# Editing a nanobody against a bacterial DUF3291 protein

The target was a bacterial protein containing a DUF3291 domain. The site combined a helical surface, bearing both hydrophobic and basic side chains, with a proline-rich loop near the C-terminus.

Target sequence: MTDYHLAELNIARFRLPMADPVNADFVNALDRVNALADGSEGFVWRLTGDAGNAMDIHAFADPNVAINMSVWRDIDALAAYTYRNPEHLAIMRRRKEWFEKMELSVVLWWVPAGHIPTVAEAIDRLERLRRTGPHAEAFTFSRPFPAPGQEAPEPVLDSCA

Starting nanobody: QVQLQESGGGLVQPGGSLRLSCTASESKATPLSMGWYRQISGKERELVARIKVVDGDTDYSDSVKGRFTITRDNTKNTVYLQMNSLKRGDTAVYYCNAHVVRGTRSWDIWGQGTQVTVSS

Predicted structure:
Amino acid sequence: MTDYHLAELNIARFRLPMADPVNADFVNALDRVNALADGSEGFVWRLTGDAGNAMDIHAFADPNVAINMSVWRDIDALAAYTYRNPEHLAIMRRRKEWFEKMELSVVLWWVPAGHIPTVAEAIDRLERLRRTGPHAEAFTFSRPFPAPGQEAPEPVLDSCA
Amino acid sequence: QVQLQESGGGLVQPGGSLRLSCTASESKATPLSMGWYRQISGKERELVARIKVVDGDTDYSDSVKGRFTITRDNTKNTVYLQMNSLKRGDTAVYYCNAHVVRGTRSWDIWGQGTQVTVSS
């Protein structure tokens, strides 16, 4: 049995260049938000450039498009960081101040444990998600899929936890 | 168990306002979005408004845009639907909904519904 980890790519387009003062609160929060992810239960790896964040990694012709990518043990670990961390939520709720609205800007997929995804791999997964919608090889938080070779069990309501 | 507690329905004249609230009980399932659906008598349940938990993005049906506003209070795990400029056509049972995830499963949780009646 091959163990799997969950990969996540998100992209966003700045409304104005990153160096513009309107983006200062986002830029100044990067180290803190990344440190929260690094210290989170189930964190495995994140994409970094020379400065320890991903902002100097240019995967798109548009210089205002930023990427972030990370690997987590499972969906629950990523969800806990993403949806239950109040400092992360505070930044995300302000994202309209800095970023344009973008459809299907987050993609999830499973990788074998120990595999470090490339940017090219992640962009391919995002393109698959955009072309066909959520499926086993490229999905979203709201429509999750199990790792290869595992079937989702019948729903059991969260009544006893 | 996850439960949704709704309140705020009632009778109001056309042009009036009501505010609905819905609180989710704590659970290990993570809410990704919360919102309101309604069922007008003789019709299928339809989306009214939805808010994403992580970024606050909202989605409204065309019939309520500009009149209804959904907001969320994370500290109380509560969503509110402010309904202004109510019309007779808004008369319906309003259901709170939460879309949740745990592990590789996601599902919808529904409230019991609250009646909103717009009548002179």
């Amino acid at each position: 049995m091959t163990d799997y980890h969950l990969a996540e790519l998100n992209i966003a387009r700045f409304r104005l260049p990153m160096a513009d003062p309107v983006n200062a609160d986002f830029v100044n929060a990067l180290d803190r938000v990344n440190a929260l992810a690094d210290g989170s239960e189930g964190f495995v790896w994140r994409l970094t450039g020379d400065a320890g964040n991903a902002m100097d990694i240019h995967a798109f012709a548009d210089p205002n498009v930023a990427i972030n990518m990370s690997v987590w043990r499972d969906i629950d670990a990523l969800a806990a960081y993403t949806y239950r961390n109040p400092e992360h939520l505070a930044i995300m709720r302000r994202r309209k101040e800095w970023f344009e609205k973008m459809e299907l800007s987050v993609v999830l997929w499973w990788v074998p444990a120990g595999h470090i995804p490339t940017v090219a791999e992640a962009i391919d997964r995002l393109e698959r998600l955009r072309r066909t919608g959520p499926h086993a090889e490229a999905f979203t938080f709201s429509r999750p899929f199990p790792a290869p070779g595992q079937e989702a069990p019948e729903p059991v309501l969260d009544s006893c936890a | 168990q996850v439960q949704l507690q709704e309140s705020g329905g009632g009778l109001v004249q056309p042009g009036g306002s009501l505010r609905l609230s819905c609180t989710a009980s704590e659970s290990k399932a993570t809410p990704l979005s919360m919102g309101w659906y309604r069922q007008i008598s003789g019709k299928e349940r339809e989306l009214v408004a939805r808010i994403k938990v992580v970024d606050g993005d909202t989605d409204y049906s065309d019939s309520v845009k500009g009149r209804f506003t959904i907001t969320r209070d994370n500290t109380k795990n509560t969503v509110y639907l402010q309904m202004n400029s109510l019309k007779r056509g808004d008369t319906a049972v309003y259901y709170c909904n939460a879309h949740v995830v745990r592990g590789t499963r996601s599902w919808d949780i529904w409230g019991q519904g609250t009646q909103v009646t717009v009548s002179s």

Every structure and outcome here came from computation, and none was measured at the bench. Each round edited the best design so far, called the template. Numbering is sequential along each chain rather than by an antibody scheme.

## Round 1: L32D

Once L32D was made, the predicted interaction was severely undermined. Leu32 in CDR1 had rested against the target's Tyr83, Phe141 and Ser142, and the variant could not be placed reliably. Burying a carboxylate beside two aromatic rings was probably too costly.

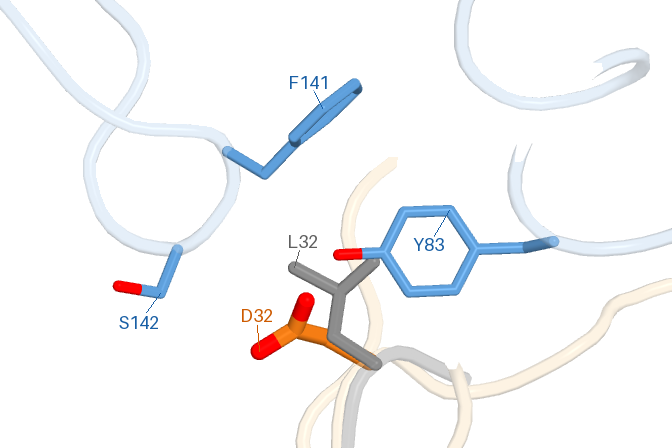
L32D laid onto the template's pose near target Tyr83, Phe141 and Ser142, with the old side chain gray, the new one orange and target residues blue. These views use one predicted model apiece and draw its polar contacts as dashes; only those that persist from model to model count as bonds in the text.

## Round 2: S106H

Carrying S106H, the binder was predicted to attach far less firmly. Ser106 in CDR3 had hydrogen-bonded to the backbone of target Ser142 and touched Pro144. With histidine, no dependable binding mode emerged, perhaps because the ring could not fit where a small hydroxyl had.

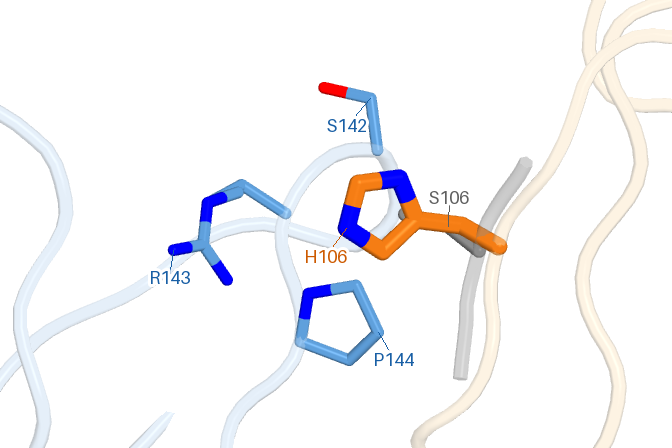
S106H beside target Ser142, Arg143 and Pro144.

## Round 3: V54L/T104S

V54L/T104S appeared highly beneficial to predicted binding. In CDR2, Leu54 kept valine's contacts with target Thr82, Tyr83 and Met92 but lost Leu89. In CDR3, Ser104 met target Phe145 and Pro146, as threonine had. Leucine may have filled the hydrophobic patch better, but the contacts did not explain so large a gain, and neither edit was tested alone. Both entered the template.

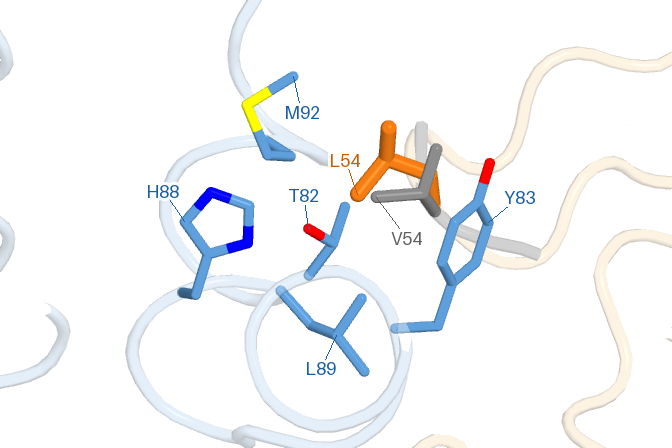
V54L among target Thr82, Tyr83, His88, Leu89 and Met92.

## Round 4: T30R/R105E

Adding T30R/R105E made computed binding much weaker. Thr30 in CDR1 had lain against target Ala79, Tyr83 and Arg84, hydrogen-bonding to the last, while Arg105 in CDR3 had bonded to the backbone of target Ala152 and Pro153. The variant had no convincing placement. Repulsion of Arg30 by target Arg84, or of Glu105 by target Glu154, could have been responsible.

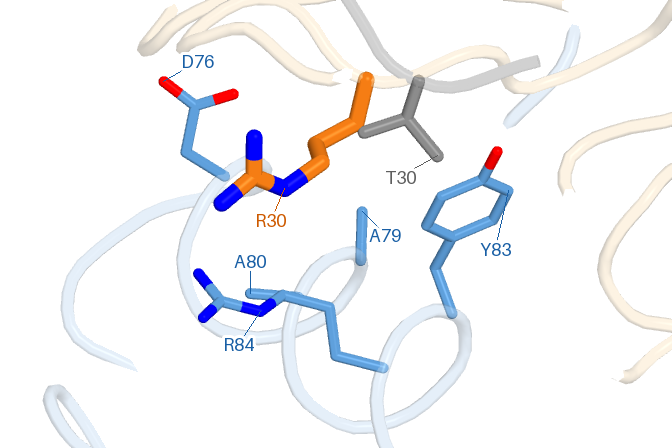
T30R near target Ala79, Tyr83 and Arg84.

## Round 5: T30V

The T30V variant was predicted to bind more strongly than the template. Valine gave up the hydrogen bond to target Arg84 but still nestled against Ala79, Tyr83 and Arg84, and the binder's Val53 gained a backbone hydrogen bond to target Arg93. Replacing a hydroxyl with a methyl plausibly suited this largely nonpolar contact. T30V was carried forward.

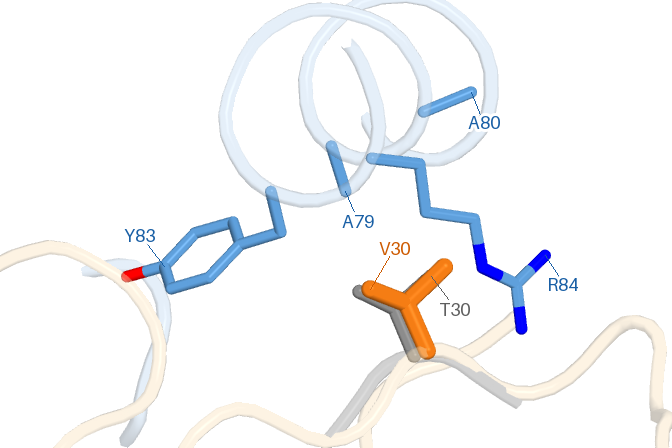
T30V against target Ala79, Ala80, Tyr83 and Arg84.

## Round 6: G103F/S104D

With G103F/S104D in CDR3, the modelled interaction was weakened. Phe103 retained glycine's backbone hydrogen bond to target Asp76. Residue 104 left target Pro146 for Ile75 and Trp110, forming hydrogen bonds with Ile75 and Asp76, and the binder's Val101 also reached Ile75. However, the new carboxylate sat near target Asp74 and Asp76, and repulsion may have outweighed the added contacts. The phenylalanine's share remained unknown.

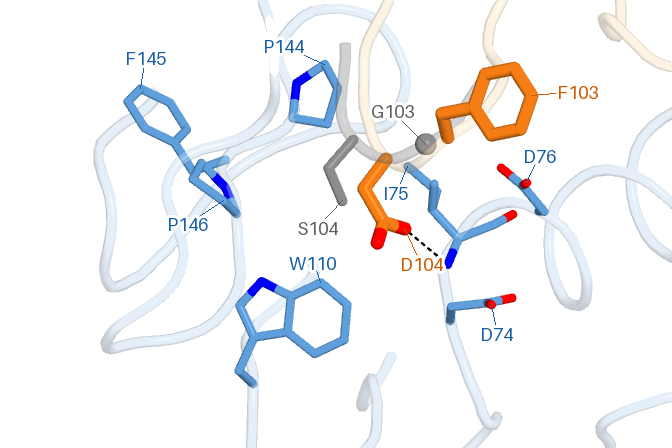
G103F/S104D with target Asp74, Ile75, Asp76, Trp110 and Pro146.

## Round 7: R105Q

Carrying R105Q, the binder was expected to attach about as firmly as before. Arg105 had stretched along target residues Ala152 to Pro155, with two hydrogen bonds to their backbone and a salt bridge to Glu154. Glutamine only grazed the loop, and the binder's Trp107 lost target Pro155. The contacts did not explain why this cost so little. The template kept arginine.

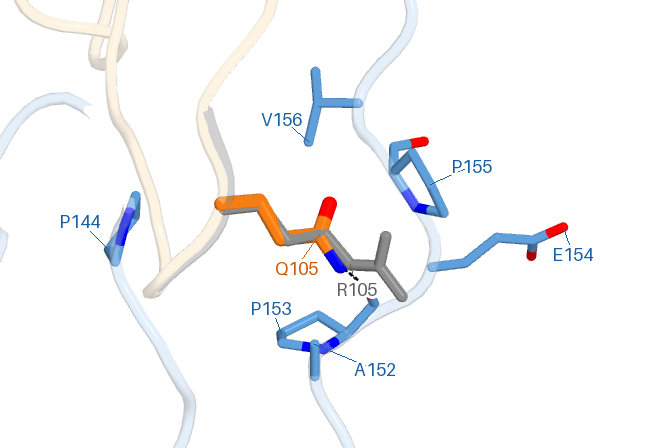
R105Q alongside target Pro144 and Ala152 to Val156.

## Round 8: K28Y/D57V

K28Y/D57V appeared very detrimental to predicted binding. Lys28 in CDR1 had merely brushed target Arg84, whereas Asp57 in CDR2 had formed a salt bridge with target Lys96. The variant found no settled position. Losing the bridge was a likely cause, although the bulky tyrosine could also have interfered.

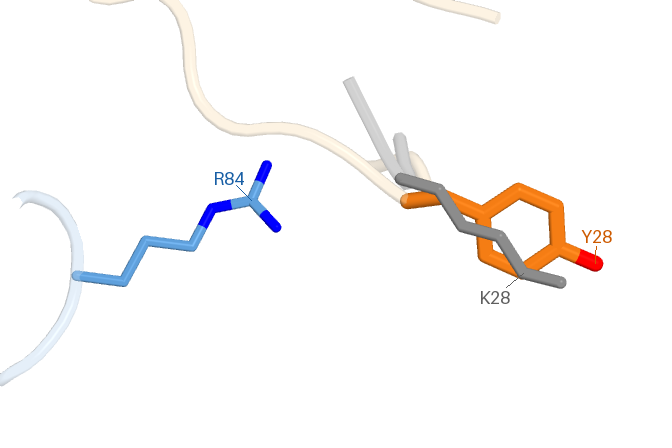
K28Y laid onto the template's pose beside target Arg84.

## Round 9: L54A/H99K

Adding L54A/H99K made modelled binding weaker. Alanine reached only target Tyr83, giving up Thr82 and Met92, while Lys99 in CDR3 touched target Ser142 as histidine had. The binder's Arg105 also lost its hydrogen bonds to the target backbone and its packing against Glu154. An underfilled patch around Ala54 was a reasonable explanation, but the lysine could not be cleared.

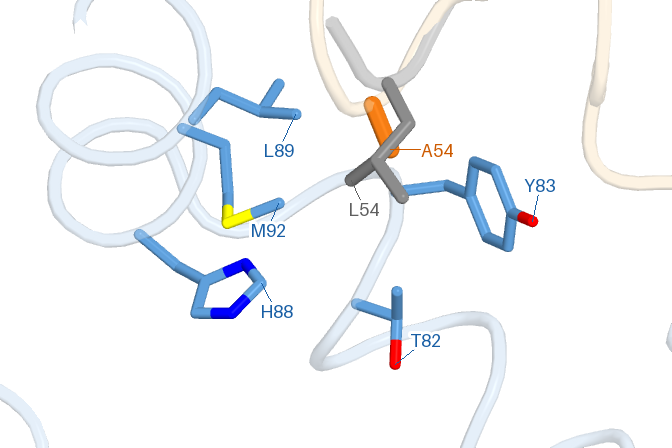
L54A facing target Thr82, Tyr83 and Met92.

## Round 10: S106I

The S106I variant was predicted to bind far less strongly than the template. Isoleucine still touched target Pro144 but could not hydrogen-bond to the Ser142 backbone. The binder's Leu32 and His99 also lost target Ser142, and its Ser104 lost Pro146. Together with S106H, this suggested that a small hydroxyl here helped seat the neighboring residues.

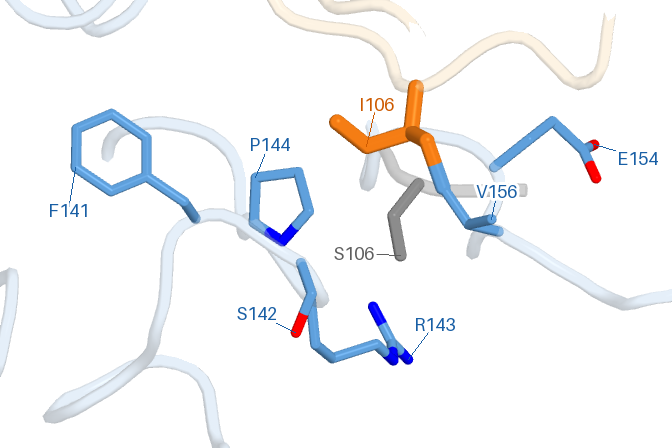
S106I near target Phe141, Ser142, Arg143 and Pro144.

## Round 11: R105I

Once R105I was made, the computed interaction was undermined. Arginine's hydrogen bonds and salt bridge vanished, leaving only packing against target Pro153. Since glutamine had been tolerated, lost charge alone was an unlikely cause. A flexible polar side chain probably suited this loop better than a branched, greasy one.

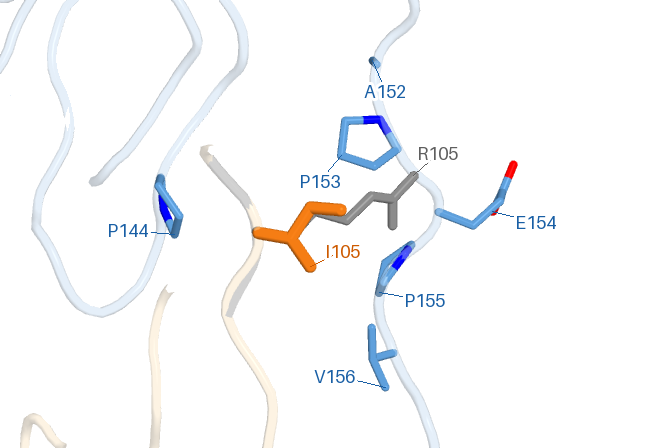
R105I beside target Ala152, Pro153, Glu154 and Pro155.

## Round 12: L54F/S104D

Carrying L54F/S104D, the binder was expected to hold on much less firmly. Phe54 kept leucine's partners and added target His88, while Asp104 stayed on target Pro146, so the contacts offered no clear explanation. The ring may have been too bulky, but S104D had also featured in an earlier loss, and neither edit was isolated.

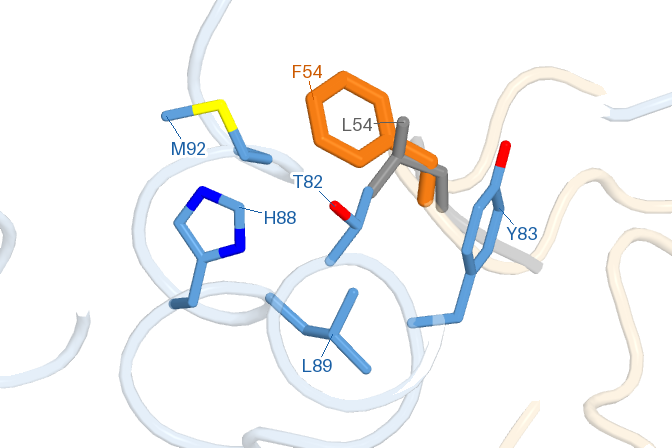
L54F among target Thr82, Tyr83, His88 and Met92.

## Round 13: K52D

K52D appeared beneficial to predicted binding. Neither residue at this CDR2 position made a lasting target contact. Elsewhere, the binder's Val101 gained target Ile75, and its Arg105 lost the hydrogen bond to Ala152. The effect was presumably indirect, perhaps because a more negative CDR2 complemented the target's Arg93, Arg95 and Lys96. K52D joined the template.

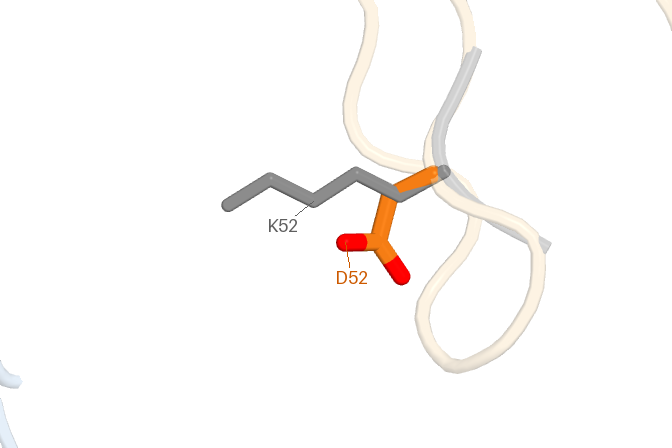
K52D, with no target residue close enough to be drawn.

## Round 14: D55R

Adding D55R made computed binding far weaker. Asp55 in CDR2 had leaned on target Arg95 and formed a salt bridge with it, and the variant gave no trustworthy complex. Reversing the charge probably turned attraction into repulsion.

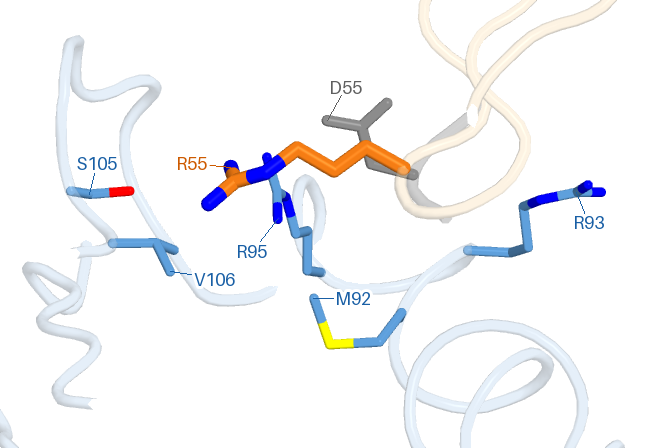
D55R laid onto the template's pose near target Met92, Arg93 and Arg95.

## Round 15: S104K

The S104K variant was predicted to bind much less strongly than the template. Ser104 had sat against target Pro146, and with lysine the binder's position became uncertain. A spot that had accommodated serine and threonine seemingly could not take a long, charged chain.

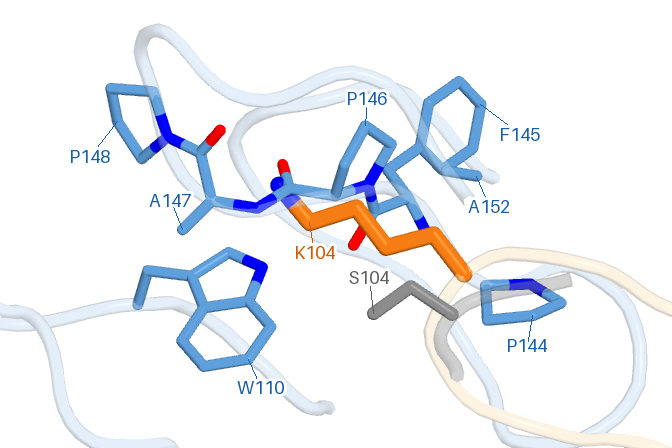
S104K laid onto the template's pose near target Trp110, Phe145 and Pro146.

## What this target wants from a binder

The best design was T30V/K52D/V54L/T104S, with a confidently modelled interface and far better predicted binding than the start.

Final sequence: QVQLQESGGGLVQPGGSLRLSCTASESKAVPLSMGWYRQISGKERELVARIDVLDGDTDYSDSVKGRFTITRDNTKNTVYLQMNSLKRGDTAVYYCNAHVVRGSRSWDIWGQGTQVTVSS

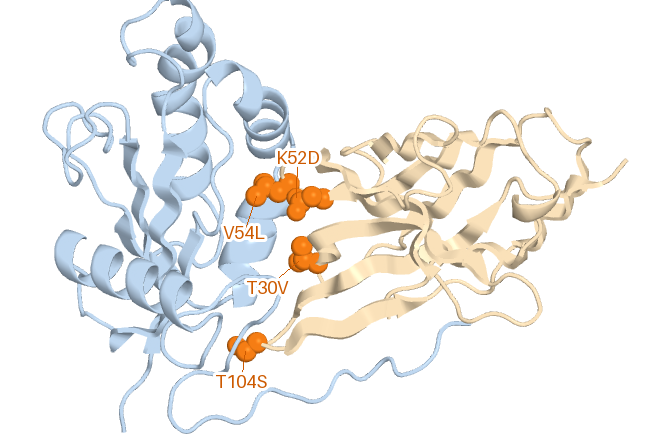
The whole final complex, with the target pale blue, the binder pale orange and side chains that differ from the start as orange spheres.

Around target Tyr83, the predictions favored medium-sized aliphatic side chains on the binder: Val30, Leu32 and Leu54, though the last was only assessed in paired edits. Opposite the target's basic residues they favored an acidic CDR2, with Asp55 bridging to Arg95, Asp57 to Lys96 and Lys101, and Asp52 apparently helping without direct contact.

Along the proline-rich loop, they favored small hydroxyl residues in CDR3, with Ser104 against target Pro146 and especially Ser106 bonded to the backbone of target Ser142. Binder position 105 accepted arginine or glutamine, both flexible and polar.

The clearest things to avoid, judging by predictions for single edits, were an acid at binder position 32, a positive charge at 55, lysine at 104, isoleucine at 105 and extra bulk at 106.